The starting design is an antibody Fv modelled against a bacterial calcium-binding protein. Its heavy-chain loops cover an acidic, largely helical surface, while its light-chain loops reach the adjoining loop and strands. Every structure and reported effect comes from a computed assessment of the interface, not from measurement.

Target sequence: MGMLGKAELEAMIDEATVDAYNEDEQLTGLLTMLQENLDVPFTTAVLGVEVTVRGVDLTPGGQIVALCSRGSIRQSIEILELPLPTPAPEGAEWIDAYRHWAG

Starting design: VH: QVQLVQSGAEVKKPGSSVKVSCKASGGSFIVYAISWVRQAPGQGLEYLGWIKPILDRTKYNEKFKGRVTITADKSTSTAYMELSSLRSEDTAVYYCARLLGTSPWSPRRGAYWGQGTMVTVSS VL: DVVMTQSPLSLPVTLGQPASISCRSSQSLDLESGNTRFYWFQQRPGQSPRRLIYKVSNRDSGVPDRFSGSGSGTDFTLKISRVEAEDVGVYYCMQRLRGLYTFGQGTKLEIK

The predicted pose of the binder on its target:
């Protein structure tokens, strides 16, 4: 998967946040693009443990999180901290856009 | 407004190929996947594949394995779909579409479809 | 492959009466956050399709509130509370789990 440059990431952010009036609305726009585009479910390893990412969501504190499970155990992990598998799932470019927006 | 304008109707012989164009205007071309969907006369919608122009990545319906090629030219905001080894059952209207677009604030939110391109394959 | 099965395939309705269209997927479409990738499209006679509903129950801009979507798991429904003449056409469900899209067969809505 190719690396996106600054111009491409900014074009993605611009589309995700068009008409957003504040950072909370911008964050909701980026969350929407992730929910729409990130190919879930997928598996990845966190500290050597395989987990299934089943979606993304927003915490009350304004963090976009991956909704992870292993059997009946559920855990949210900040999406920017989530190790990605190789190859990355389709839509992972929106994690890169979110990282760029967050600075 | 986002608009997708397709090339004109084609009449083709079996065994040949067709290349349909889809020019986008009024919104970001490179951000959303551009999908290709066909509809045979009197039939339902059948998905062919998509391209994400920003990544130059494609994904195809396995039914069309090896016969469909989807490309994009970012400089002209134009996507292309080429279908080879045409058969009479490939006779259909071919649509390009942006099927996603749910940003809560944007007036450019929504799905957009081209006007369709009739491809007739006759012996 | 996820198969989408609609019923009925033909739906004659009296103007002003309710209509209901069912769509069943061969696999659960549920996602943890409830952001299920399930959509309804309308194709009026002689026109390109247009999206009516995204994420199961959200109406697109300009779609009248007489249209509503619901469902979860494998079972989804589009309802029209009071059918109007402009509602004539074919309705398709669509899913996009795993990066490819599949459509239902279509339900042709007609006025009796």

Residues are numbered sequentially along each chain. Heavy-chain Lys52, Arg57 and Arg108 form salt bridges with target glutamates, and heavy-chain Val31 and Ile54 rest against target Met12. Both chains hydrogen-bond to target Glu36. This design is the initial baseline.

Mutating heavy-chain Leu55 to Phe and Ser106 to Gly is predicted to be very harmful. Leu55, in CDR-H2, fits against target Leu4 and Glu93, while Ser106, in CDR-H3, grazes target Val18. The variant cannot be placed reliably, so crowding by the ring and loosening by glycine remain only possible causes.

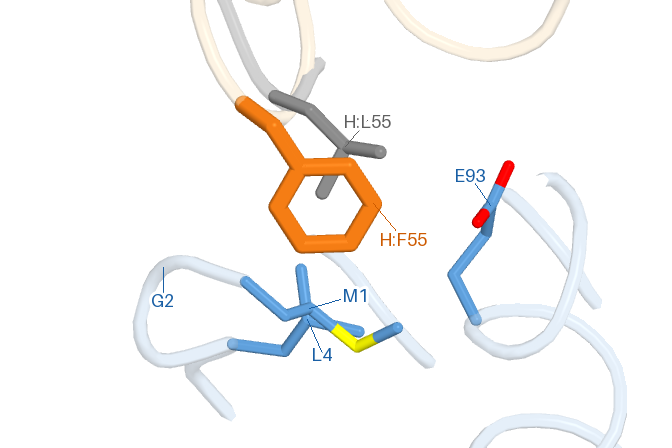
Heavy-chain Leu55 (gray) to Phe (orange) is shown with target Met1, Gly2, Leu4 and Glu93 (blue). Throughout, dashed lines are the polar contacts of just the one model drawn; some don't hold up in repeat predictions, and the text doesn't count them.

Heavy-chain Thr102 to Met is predicted to be very harmful as well. This CDR-H3 threonine hydrogen-bonds to target Glu36 through both backbone and side chain. Methionine is longer and lacks the hydroxyl, which may explain why no dependable pose emerges.

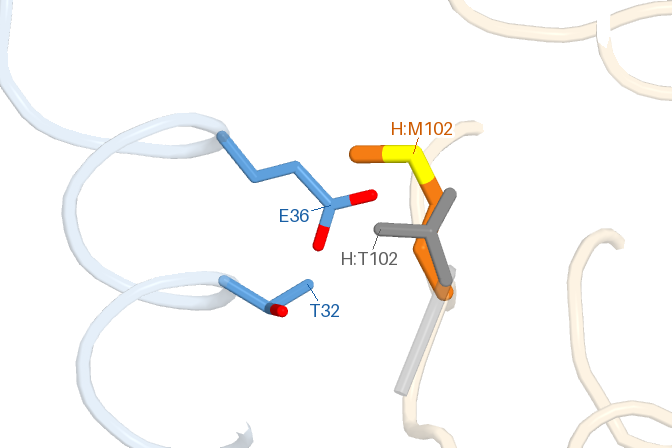
Heavy-chain Thr102 to Met is overlaid on the earlier pose, beside target Thr32 and Glu36.

Heavy-chain Ile34 to Leu with light-chain Gly99 to Ser is predicted to be very helpful. Position 34 makes no lasting target contact in either form. In CDR-L3, however, a glycine that only brushes target Asp39 becomes a serine that hydrogen-bonds to it through backbone and hydroxyl. These bonds plausibly contribute, although neither mutation is tested alone. Both enter the baseline.

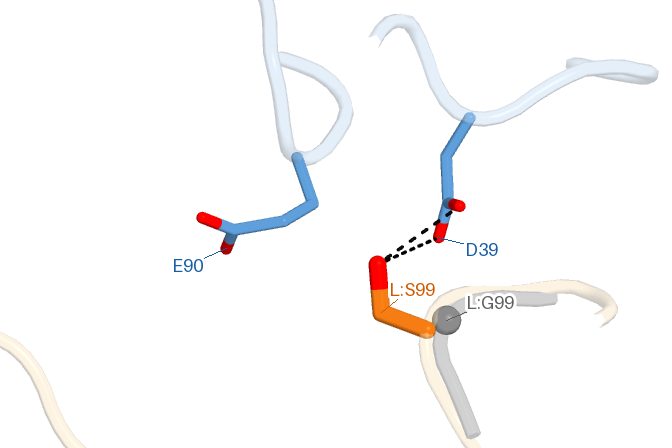
Light-chain Gly99 to Ser is shown with target Asp39 and Glu90.

Changing heavy-chain Tyr32 to Ala and Arg98 to Ser is predicted to be strongly harmful. The CDR-H1 tyrosine hydrogen-bonds to target Glu15 and lies against it and Met33, whereas alanine keeps only packing with Glu15. Serine gives up the arginine's marginal contact with that glutamate. The pose also shifts, and either mutation could be responsible.

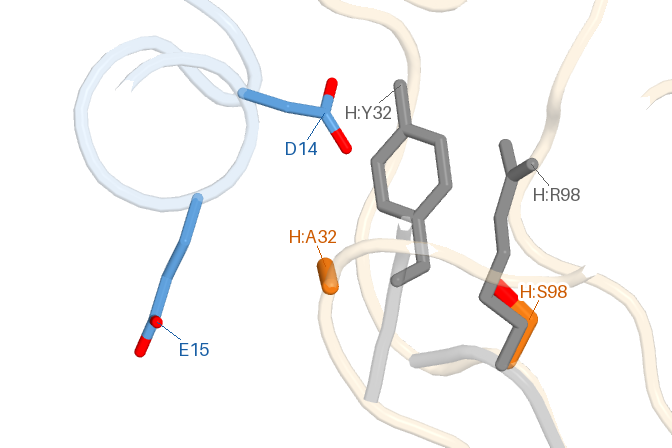
Heavy-chain Tyr32 to Ala and Arg98 to Ser appear with target Asp14 and Glu15, the old binder overlaid on the new pose.

Heavy-chain Arg57 to Thr is predicted to be harmless. CDR-H2 loses a salt bridge to target Glu90, while heavy-chain Arg109 gains contacts with target Thr32 and Met33. The bridge seems dispensable, perhaps because heavy-chain Lys52 also pairs with Glu90. The baseline keeps arginine.

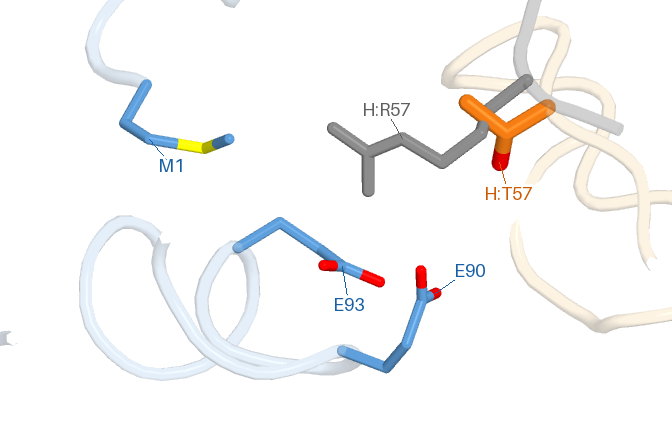
Heavy-chain Arg57 to Thr is shown with target Met1, Glu90 and Glu93.

In CDR-L1, light-chain Asn35 to Leu is predicted to be very harmful. Both side chains lie against target Gln35, but target Asp39 loses its salt bridge with light-chain Arg37 and a hydrogen bond with light-chain Ser99. Replacing the amide with a hydrocarbon may disturb this polar network.

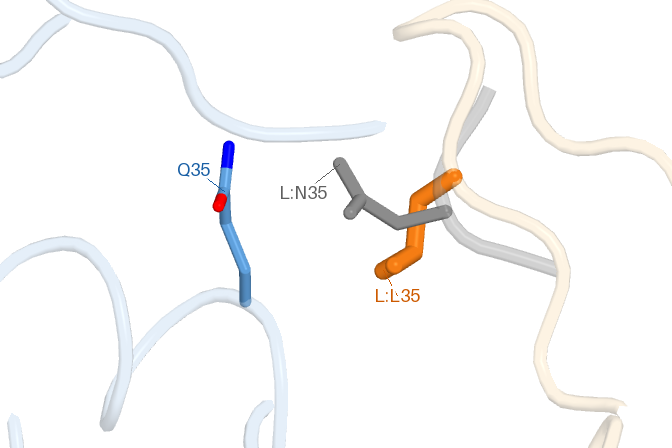
Light-chain Asn35 to Leu is shown beside target Gln35.

A design combining heavy-chain Ser103 to Leu and Gly110 to Ser is predicted to be harmful. Neither original CDR-H3 residue holds a target contact, nor does the new serine, but leucine reaches target Ala16, Thr32 and Met33. Meanwhile, heavy-chain Arg108 switches from target Glu15 to Asp19, and light-chain Glu32 loses a salt bridge to target Arg54. These rearrangements may outweigh the added packing.

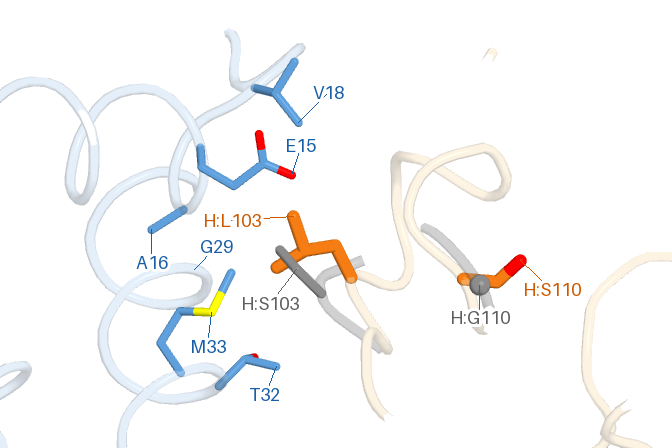
Heavy-chain Ser103 to Leu and Gly110 to Ser appear with target Glu15, Ala16, Val18, Gly29, Thr32 and Met33.

Together, heavy-chain Thr102 to Asn and light-chain Leu31 to Asp are predicted to be helpful. The old residues rest on target Glu36 and Val40, respectively, and their replacements make only glancing contacts. Aspartate may suit the positive charge of nearby target Arg54, and heavy-chain Arg109 gains a hydrogen bond to target Thr32 and packing against Met33. The benefit may therefore be partly indirect. Both mutations are carried forward.

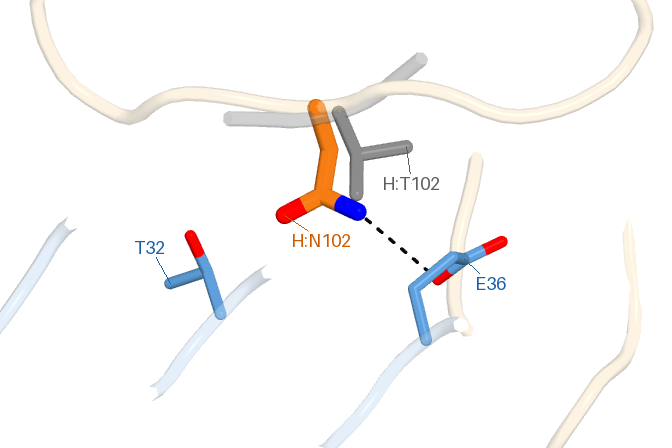
Heavy-chain Thr102 to Asn is shown with target Thr32 and Glu36.

Heavy-chain Tyr32 to Leu is predicted to be harmful. Leucine preserves packing against target Glu15 and Met33 but cannot supply the hydrogen bond to the glutamate. Heavy-chain Arg109 also loses its bonds to target Gly29 and Thr32. Hydrophobic bulk alone appears insufficient to replace the tyrosine.

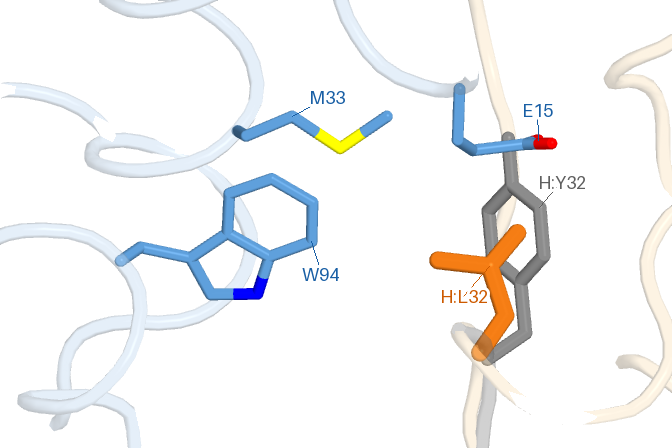
Heavy-chain Tyr32 to Leu is shown with target Glu15, Met33 and Trp94.

Pairing heavy-chain Arg109 to Tyr with light-chain Asp31 to Gln is predicted to be harmful. The CDR-H3 arginine hydrogen-bonds to target Ala16, Gly29 and Thr32 and lies against Val18 and Met33, whereas tyrosine engages only Glu15 and Ala16. Glutamine removes the negative charge near target Arg54. Either the narrower reach or the lost charge could matter.

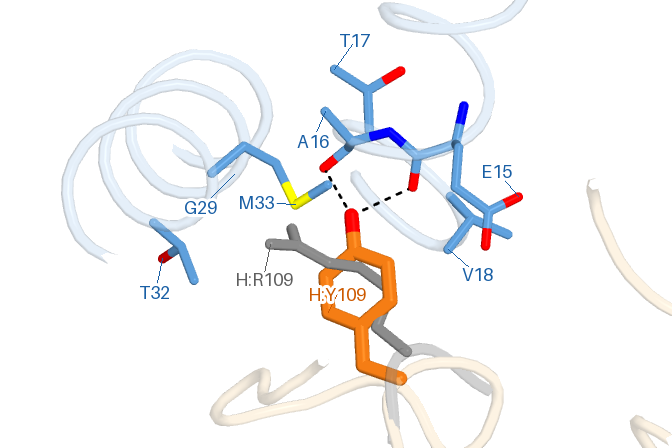
Heavy-chain Arg109 to Tyr is shown among target residues including Glu15, Ala16, Gly29, Thr32 and Met33.

Heavy-chain Asn102 to Ser with light-chain Arg96 to Lys is predicted to be harmless. Serine turns a faint contact with target Glu36 into hydrogen bonds, and lysine exchanges a bond to that residue's backbone for a salt bridge with target Asp39. Heavy-chain Arg109 loses its bonds to target Gly29 and Thr32, possibly cancelling the gains. The baseline is unchanged.

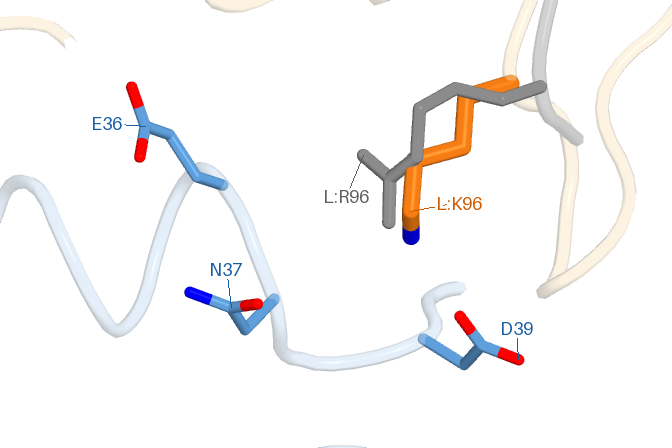
Light-chain Arg96 to Lys is shown with target Glu36, Asn37 and Asp39.

On its own, heavy-chain Ser103 to Leu is predicted to be helpful and joins the baseline. Where serine has no stable contact, leucine settles against helical target residues Glu15, Ala16, Gly29, Thr32 and Met33, probably burying nonpolar surface. Heavy-chain Asn102 gains a backbone bond to target Glu36, although some other CDR-H3 hydrogen bonds disappear. The earlier, unfavorable design with this leucine may reflect its accompanying heavy-chain Gly110 to Ser mutation or its different baseline.

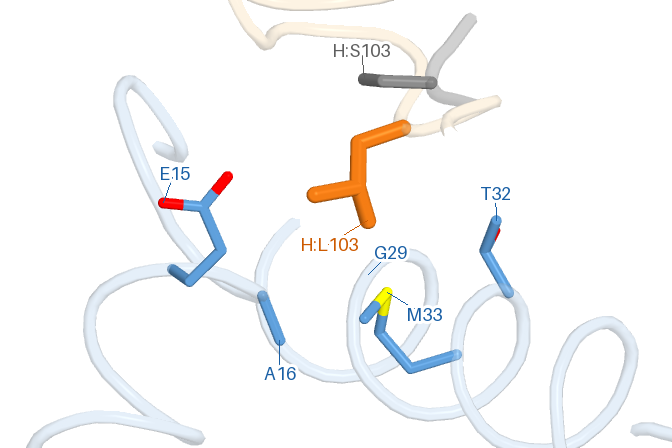
Heavy-chain Ser103 to Leu is shown with target Glu15, Ala16, Gly29, Thr32 and Met33.

Mutating heavy-chain Leu100 to Arg and Trp105 to Lys is predicted to be very harmful. Position 100 skims target Glu36 and Asn37 either way, but lysine loses all of tryptophan's packing against target Asp19, Glu25 and Thr28. Heavy-chain Leu103 also sheds contacts. Even on an acidic target, added positive charge seems a poor substitute for a broad ring.

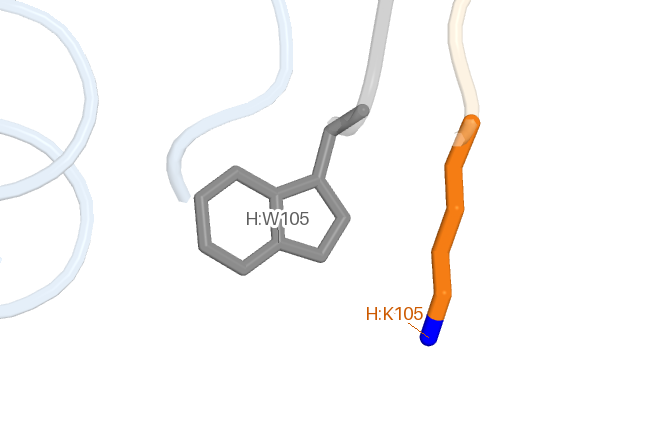
Heavy-chain Trp105 to Lys is shown with the old binder overlaid on the new pose and no target residue near enough to draw.

Light-chain Arg96 to Asn is predicted to be harmless and is not retained. The shorter CDR-L3 residue loses the hydrogen bond to the backbone of target Glu36. New light-chain bonds to the target backbone at Gln35, Pro41 and Arg54 may compensate.

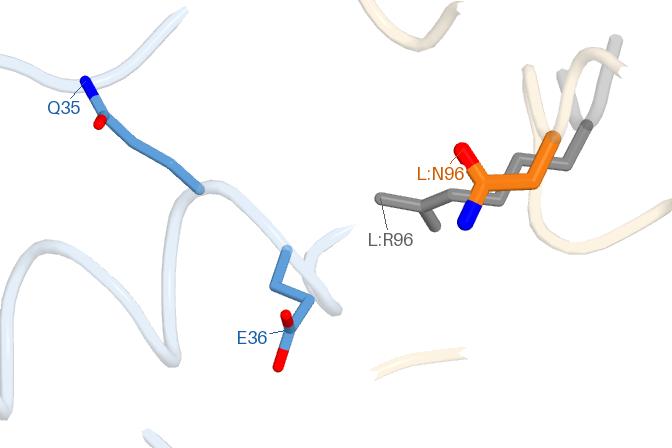
Light-chain Arg96 to Asn is shown with target Gln35 and Glu36.

Heavy-chain Leu100 to His with Pro107 to Asp is predicted to be harmful. Histidine gains a hydrogen bond to target Asn37, but aspartate loses proline's contact with target Val18, and heavy-chain Gly101 and Asn102 lose their backbone bonds to target Glu36. Removing proline's rigidity or adding negative charge near an acidic surface may unsettle CDR-H3, though histidine could also contribute.

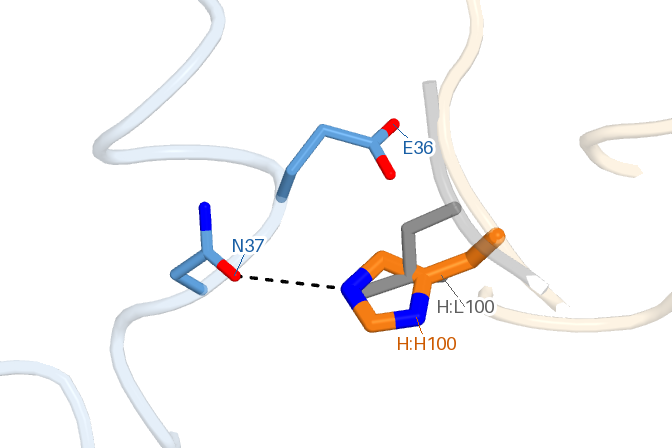
Heavy-chain Leu100 to His is shown with target Glu36 and Asn37.

The best design of the series carries heavy-chain Ile34 to Leu, Thr102 to Asn and Ser103 to Leu, with light-chain Leu31 to Asp and Gly99 to Ser. It is predicted to be far better than the start, and its interface is modelled with confidence.

Final design: VH: QVQLVQSGAEVKKPGSSVKVSCKASGGSFIVYALSWVRQAPGQGLEYLGWIKPILDRTKYNEKFKGRVTITADKSTSTAYMELSSLRSEDTAVYYCARLLGNLPWSPRRGAYWGQGTMVTVSS VL: DVVMTQSPLSLPVTLGQPASISCRSSQSLDDESGNTRFYWFQQRPGQSPRRLIYKVSNRDSGVPDRFSGSGSGTDFTLKISRVEAEDVGVYYCMQRLRSLYTFGQGTKLEIK

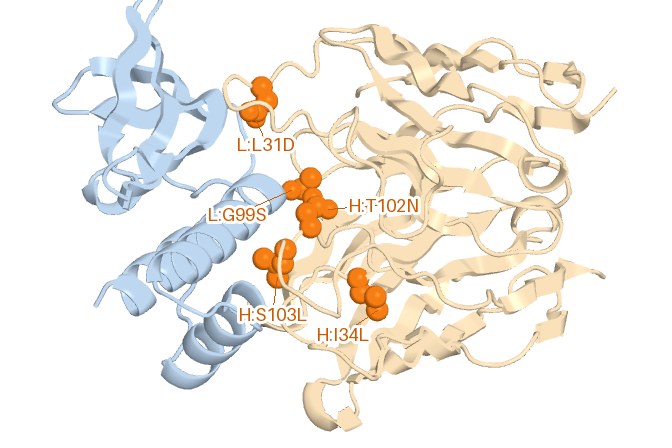
The whole final complex shows the target in pale blue, the binder in pale orange and side chains that differ from the start as orange spheres.

Against this target, the predictions favor close packing on the helices, surrounded by hydrogen bonds to acidic residues. The clearest heavy-chain preferences are leucine at 103, against target Ala16 and Met33, and tyrosine at 32, with its hydroxyl on target Glu15. A small polar residue suits heavy-chain position 102 beside target Glu36. Paired mutations suggest, less directly, keeping heavy-chain Leu55, Trp105, Pro107 and Arg109. On the light chain, the predictions favor polar Asn35, Arg37 and Ser99 around target Gln35 and Asp39, and possibly Asp31 near target Arg54. Heavy-chain Arg57 and light-chain Arg96 tolerate the replacements tried. The changes to avoid are those that put hydrophobic residues at heavy-chain 102 or light-chain 35, or remove the aromatic side chains at heavy-chain 32 and 105.